# Reading side-chain swaps in a minibinder for a Spiroplasma PTS EIIB protein

The target is a PTS EIIB type-3 domain-containing protein from Spiroplasma.

Target sequence: MKKGLLTCSGGFSTTMMAQALDNITIPDGIKWDALGISAGGFSNDTFADYEIVLVSPQIRFRFNEIKKICDSKNIKCMQIDPKLYVATQAKQLYEEIKLELAK

Starting binder: NLSLKELEKIIEEQWEAMSFEEQDQFDELFKERTGEDFSSVFLEKSRESFRIIIEAFYEFFKRKGNPKAELMKEVLKLIN

Here is the predicted structure of the unmutated complex.
């Protein structure tokens, strides 16, 4: 089972988005964790067990920071389009995730 | 004087309080004002990079007539 990480500012909406992705991606062998990121809330080891890290729109100002860590560990990293950051768009978001994973 | 952690927290709070549309507008203003992406400047995590970001929030709120412009002005005094 491969693992992906959804990073965000935290809260209930993040958990709901991760569950929506799980419903679609678990049959394909991918499971999702959710992590709220705030000032001082992550390190180089935070992302170590993941195949891909998603950066939610709520924290996209941190994208280059997170991407730099992911690149150093050969972990895929992408921003989530704000239009797709809703549970009903999880299938479309998964299409973008598959493109990022294939890179 | 505000610490780097306090400045980062202020920046996070202003960004997270904005709608997705406001965030897009801020990113456009930031690029216009600085020639750089917000995320790239934030990565530096220095007093100067955070000052540049707070100045951009000041301009953004001022253009919108948002009273938070005065709060940003006070934050700028505390950065030095």
């Amino acid at each position: 089972m491969k693992k992906g990480l959804l990073t965000c500012s935290g809260g209930f909406s993040t958990t709901m988005m991760a569950q929506a992705l799980d419903n679609i991606t678990i049959p394909d062998g991918i499971k999702w964790d959710a992590l709220g990121i705030s000032a001082g809330g992550f390190s180089n080891d935070t992302f170590a067990d993941y195949e891909i890290v998603l950066v939610s729109p709520q924290i996209r100002f941190r994208f280059n920071e997170i991407k730099k860590i992911c690149d150093s560990k050969n972990i895929k990293c992408m921003q989530i389009d704000p239009k797709l950051y809703v549970a009903t768009q999880a299938k479309q978001l998964y299409e973008e995730i598959k493109l990022e994973l294939a890179k | 004087n505000l610490s780097l952690k306090e400045l980062e927290k202020i920046i996070e709070e202003q960004w997270e309080a904005m709608s997705f549309e406001e965030q897009d507008q801020f990113d456009e203003l930031f690029k216009e004002r600085t020639g750089e992406d917000f995320s790239s400047v934030f990565l530096e995590k220095s007093r100067e990079s955070f000052r540049i970001i707070i100045e951009a929030f000041y301009e953004f709120f001022k253009r919108k007539g948002n009273p938070k412009a005065e709060l940003m002005k006070e934050v700028l005094k505390l950065i030095n």

Every structure and outcome here is a computed view of the interface, and none comes from a laboratory measurement.

## Design 1: E8→D/F38→L

What happens when the binder takes two smaller side chains, E8→D in helix 1 and F38→L in helix 3?

Prediction: The modelled interface improves greatly, and this design becomes the current lead. D8 keeps glutamate's salt bridge to target R62 and its contact with A39, while L38 rests on target F61 as phenylalanine did. Binder W15 gains a hydrogen bond to the backbone of target P57, and binder S39 loses one to the backbone of F61. Smaller residues may let the helices settle more closely, but neither swap can be credited alone.

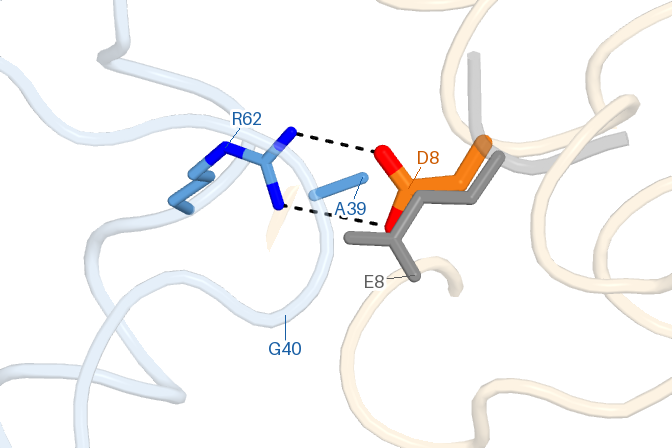
E8→D beside target A39, G40 and R62, with the old side chain in gray, the new one in orange and target residues in blue. The close-ups each come from a single predicted structure, whose polar contacts are dashed; the text follows the consensus of the predictions, so the two can differ.

## Design 2: D8→S/K45→N

How does the current lead respond to D8→S and, in the loop after helix 3, K45→N?

Prediction: The modelled interface deteriorates sharply, with no reliable placement of the binder. D8 had paired with target R62, and K45 with target E65, although K45 also lay near the like-charged R62. Neutral side chains cannot form these salt bridges, which plausibly help orient the binder. Which loss matters more is unknown.

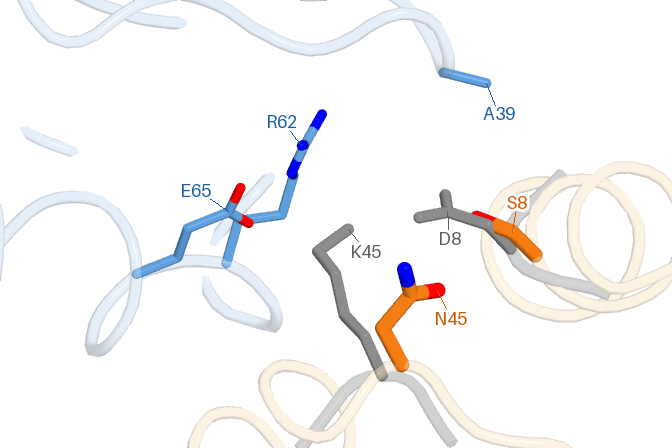
K45→N and D8→S with target A39, R62 and E65.

## Design 3: D24→W/S40→H

What if rings are introduced through D24→W in helix 2 and S40→H in helix 3?

Prediction: Predicted affinity is much lower. W24 lies against target P82 but gives up aspartate's salt bridge to R60. H40 retains serine's hydrogen bond to target N64 and adds packing there. The missing charge pair is the likelier cause, though the swaps are not separated.

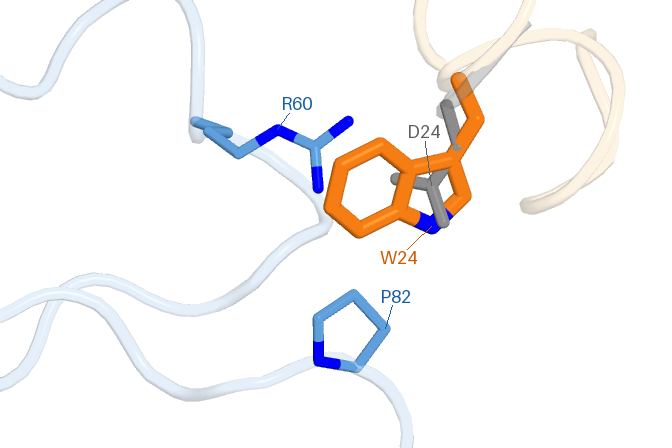
D24→W with target R60 and P82.

## Design 4: F42→W

What does a larger aromatic side chain, F42→W, do in helix 3?

Prediction: The modelled interface deteriorates severely. Binder F42 had nestled against target F61 and R62; with tryptophan, no trustworthy arrangement of the complex emerges. The site may be closely matched to a phenyl ring, leaving no room for an indole.

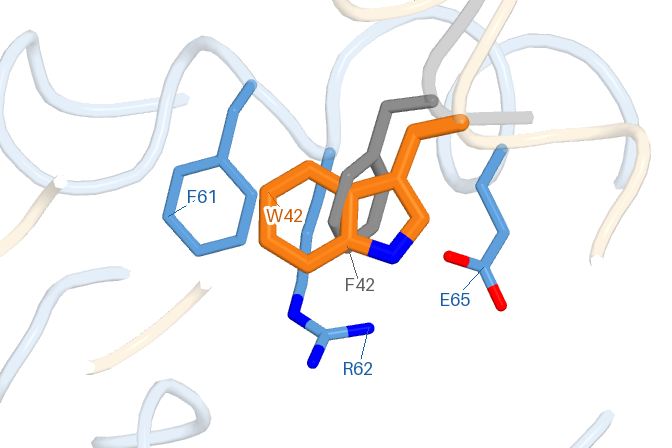
F42→W near target F61, R62 and E65.

## Design 5: E12→Y

How does exchanging an acid for an aromatic, E12→Y in helix 1, play out?

Prediction: Predicted affinity is far lower. Y12 spreads over target S38, A39 and F61, but glutamate's salt bridge to R62 disappears. Binder W15 also loses its bond to the target P57 backbone, while F20 and S39 pick up contacts. Broader packing apparently cannot replace a negative charge beside this arginine.

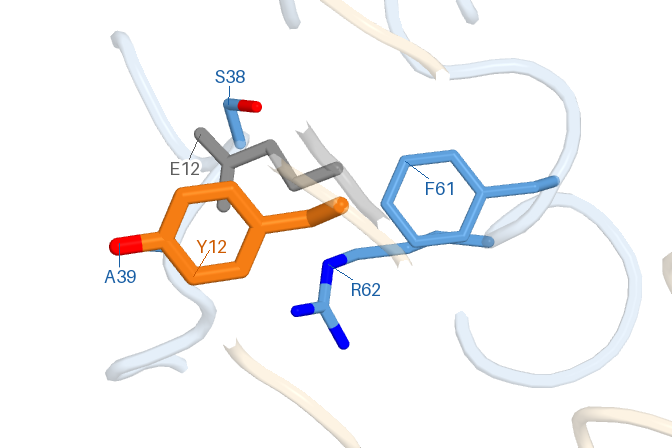
E12→Y among target S38, A39, F61 and R62.

## Design 6: S39→E/S40→D

What follows when neighboring serines in helix 3 become acids, S39→E/S40→D?

Prediction: The modelled interface deteriorates. E39 still touches target F61 and N64, D40 still hydrogen-bonds to N64, and binder I11 and W15 even gain packing, so the contacts do not explain the decline. One possibility is that the new charges shed water without finding a positive partner.

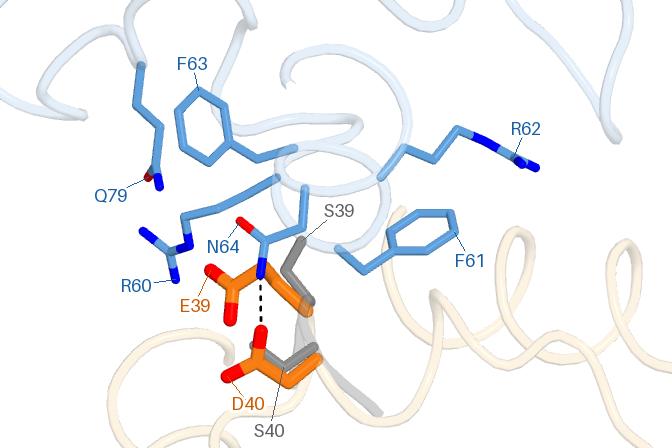
S39→E and S40→D with target R60, F61, R62, F63, N64 and Q79.

## Design 7: E16→V

Does a small nonpolar residue in helix 1, E16→V, make a difference?

Prediction: Predicted affinity is higher, and this design takes over as the current lead. Valine, like glutamate before it, only grazes target S9 and Q58, but neighboring binder W15 now packs against Q58. Replacing a long, unpaired acid with a compact side chain may help that tryptophan settle.

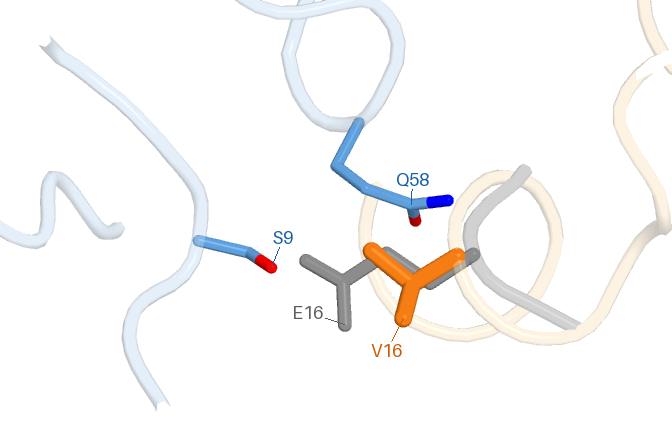
E16→V beside target S9 and Q58.

## Design 8: F20→Y/L43→A

What comes of adding a hydroxyl in helix 2, F20→Y, while trimming helix 3 with L43→A?

Prediction: The modelled interface deteriorates relative to the current lead. F20 had covered target P57 and P82, whereas Y20 meets Q58 instead, and binder W15 loses its packing on Q58. A43 still reaches target N64 and E65, with less surface to offer than leucine. Either leaving the nonpolar prolines or shrinking position 43 could be responsible.

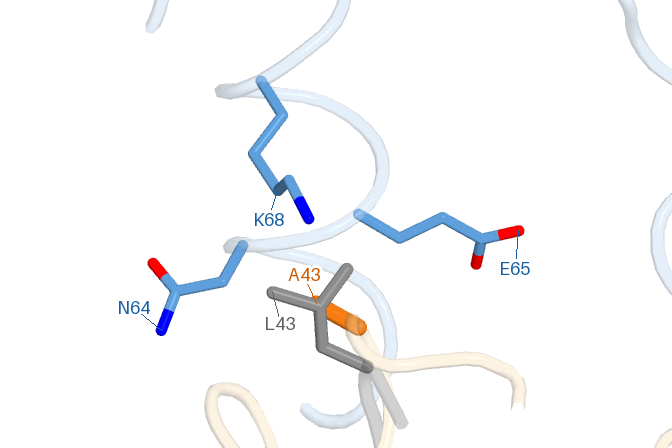
L43→A with target N64, E65 and K68.

## Design 9: I11→L/L43→A

And if L43→A is paired with I11→L in helix 1?

Prediction: Predicted affinity is lower. I11 had brushed target F61, but L11 makes no consistent contact; A43 again meets N64 and E65. Binder W15 loses its hold on target P57 and Q58, and D8 approaches the like-charged target E65, although E12 gains contacts with target S38 and A39. The shared alanine swap is a suspect in both designs, without being isolated in either.

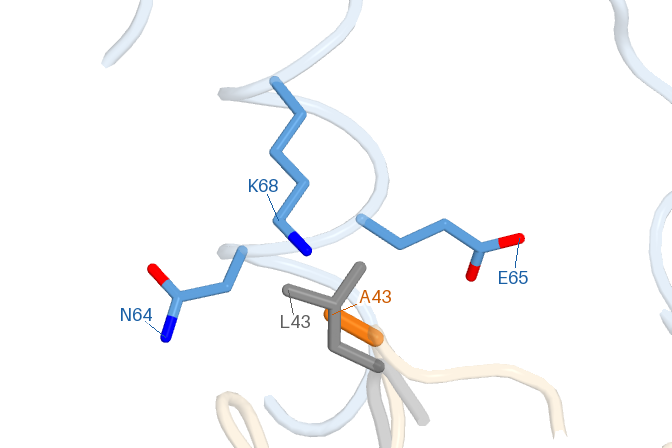
L43→A alongside target N64, E65 and K68.

## Design 10: W15→Y/F42→L

What is the effect of reducing two aromatics, W15→Y in helix 1 and F42→L in helix 3?

Prediction: The modelled interface deteriorates. Y15 stays on target R60 and F61 and hydrogen-bonds to R60, but lacks tryptophan's bond to the P57 backbone and its packing on Q58. L42 keeps target F61 and R62 as partners, perhaps fitting them less well than a flat ring. This design alone cannot apportion the loss.

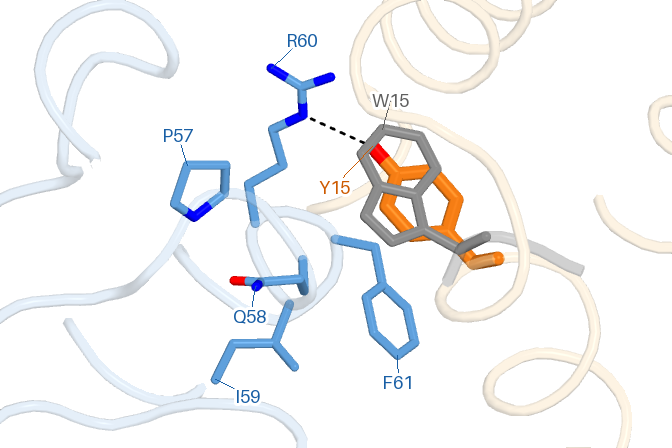
W15→Y with target P57, Q58, I59, R60 and F61.

## Design 11: F20→L

What happens with leucine in place of helix 2's phenylalanine, F20→L?

Prediction: This swap leaves predicted affinity lower. L20 keeps contact with target P82 but no longer reaches P57. Aromatic faces stack well against proline rings, and phenylalanine probably spans this patch in a way that leucine cannot.

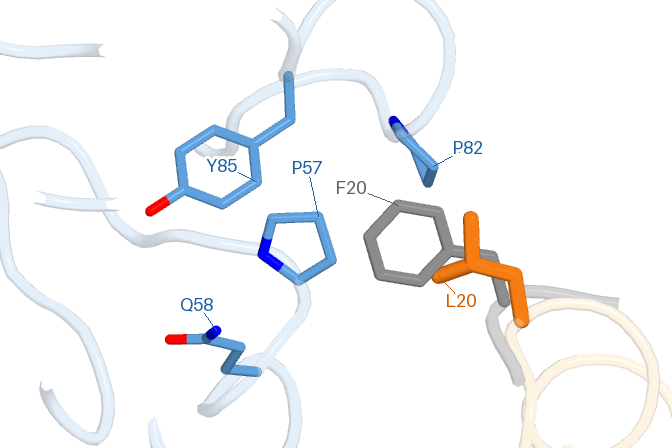
F20→L near target P57, Q58, P82 and Y85.

## Design 12: K9→V/V16→L

How do two hydrophobic swaps in helix 1, K9→V/V16→L, fare?

Prediction: The modelled interface deteriorates markedly. V9 skims target A39, where lysine had no lasting contact, and L16 presses on target S9, which valine only grazed. Meanwhile binder W15 loses its P57 bond and Q58 packing, and F20 leaves target P82 and picks up Q58. The longer leucine may displace these aromatics, though V9 could also contribute.

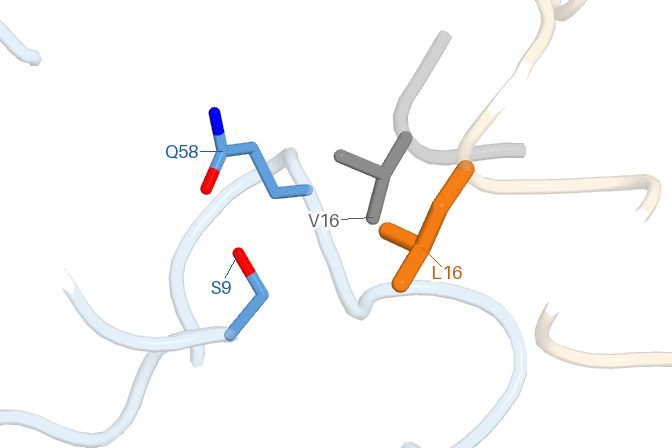
V16→L beside target S9 and Q58.

## Design 13: K5→Y/Q23→M

What about K5→Y in helix 1 together with Q23→M in helix 2?

Prediction: The modelled interface improves, making this the current lead. Y5 packs against target A39, which lysine scarcely reached. M23 settles on target P57, where glutamine had only fleeting contact with P57, Q58 and R60. Binder K9, E12 and F20 also gain packing on target A39, S38 and Y85, respectively. Both swaps offer nonpolar surface to nonpolar partners, a plausible benefit that cannot be divided between them.

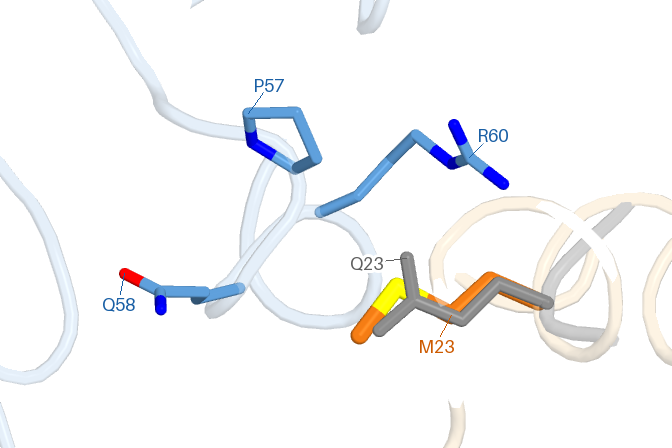
Q23→M with target P57, Q58 and R60.

## Design 14: S39→Y

What does the binder make of a bulky residue in helix 3, S39→Y?

Prediction: Predicted affinity is much lower, and the binder's position becomes uncertain. S39 had tucked against target F61 and N64, hydrogen-bonding to N64. Tyrosine probably crowds this close approach. A preference for something small would also fit the earlier result with glutamate.

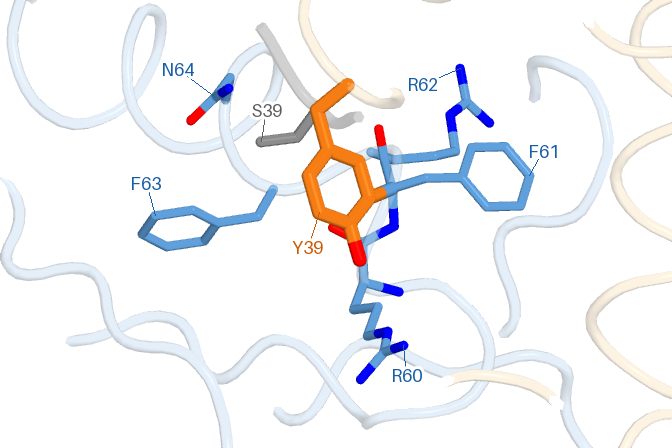
S39→Y near target R60, F61, R62, F63 and N64.

## Design 15: W15→Y

What does W15→Y do on its own in helix 1 of the current lead?

Prediction: Predicted affinity is essentially unchanged, and the current lead stays. Y15 preserves packing on target Q58, R60 and F61, trading tryptophan's bonds to the P57 and Q58 backbone for one to R60. Binder V16 and M23 gain contacts, while K9 and S39 lose some. Either aromatic seems workable, which points toward F42→L as the cost in design 10, although the surrounding sequence has since changed.

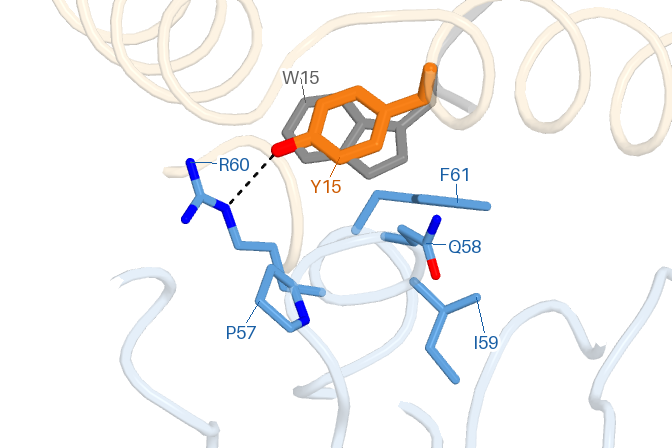
W15→Y among target P57, Q58, I59, R60 and F61.

## Design 16: F20→M

How does a flexible side chain, F20→M, behave in helix 2?

Prediction: The modelled interface deteriorates. M20 reaches target P57 and P82 but loses phenylalanine's contact with Y85, and binder S39 rearranges its hydrogen bonds. Taken with the leucine and tyrosine designs, this suggests the patch prefers a rigid, wholly nonpolar ring.

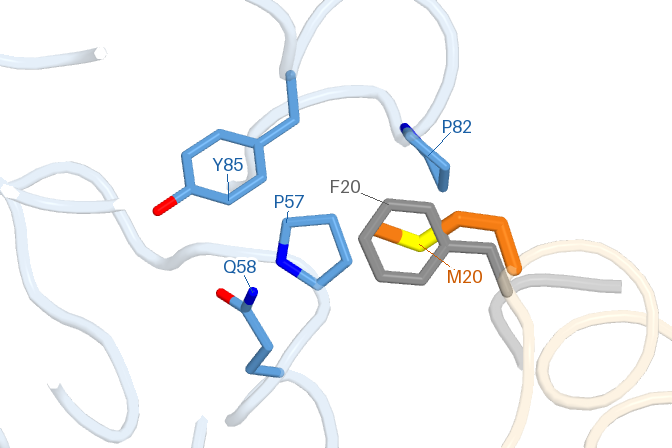
F20→M with target P57, Q58, P82 and Y85.

## Design 17: L38→Y

What happens when helix 3 takes an aromatic through L38→Y?

Prediction: Predicted affinity is far lower. Y38 touches target F61 just as leucine did, but binder M23 slips off P57 and S39 trades its bond to N64 for bonds to the target backbone. The larger ring may shift the helices, consistent with the gain when phenylalanine left this position in design 1.

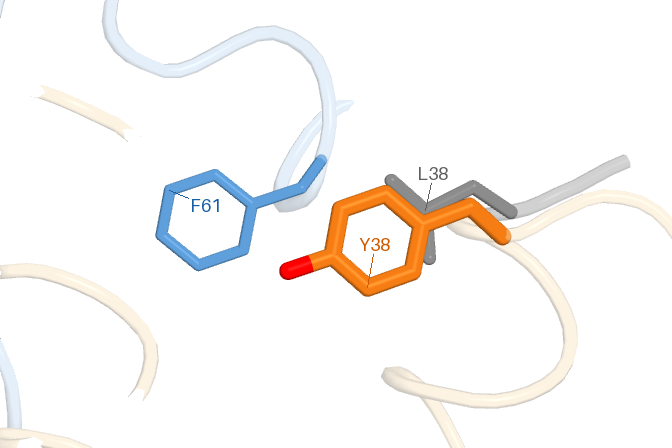
L38→Y beside target F61.

## The resulting binder

Design 13 is the best overall. It carries K5→Y/E8→D/E16→V/Q23→M/F38→L, and its confidently modelled interface is greatly improved over the start.

Final sequence: NLSLYELDKIIEEQWVAMSFEEMDQFDELFKERTGEDLSSVFLEKSRESFRIIIEAFYEFFKRKGNPKAELMKEVLKLIN

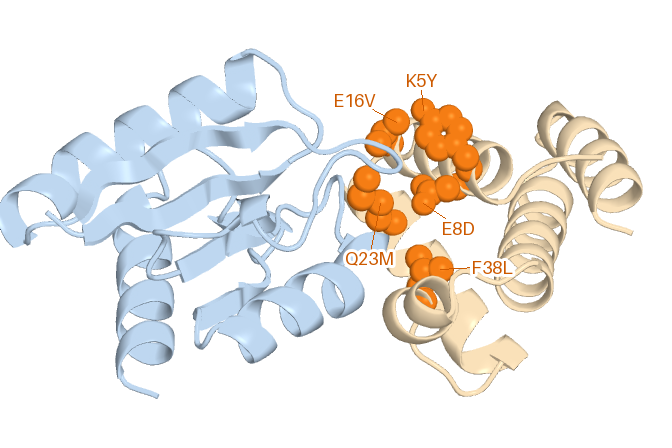
The whole final complex, with the target in pale blue, the binder in pale orange and side chains that differ from the start as orange spheres.

## What this target wants

The predictions favor a closely fitted nonpolar cluster around target F61, formed by binder I11, an aromatic at 15 (tryptophan or tyrosine), L38 and F42. Target P57, P82 and Y85 are best covered by F20, with M23 alongside on P57. Y5 against target A39 and L43 against N64 and E65 also belong to the favored design, though neither is tested alone.

Around that packing, the predictions favor complementary charges: binder D8 and E12 for target R62, D24 and D27 for R60, and K45 for E65. The clearest evidence is for E12, while D27 is never varied. Small side chains appear to suit binder positions 16 and 39, with valine at the first and serine at the second.

The swaps to avoid, on these predictions, are those that surrender a salt bridge, add bulk at binder positions 38, 39 or 42, put acids at both 39 and 40, or replace the phenyl ring at 20.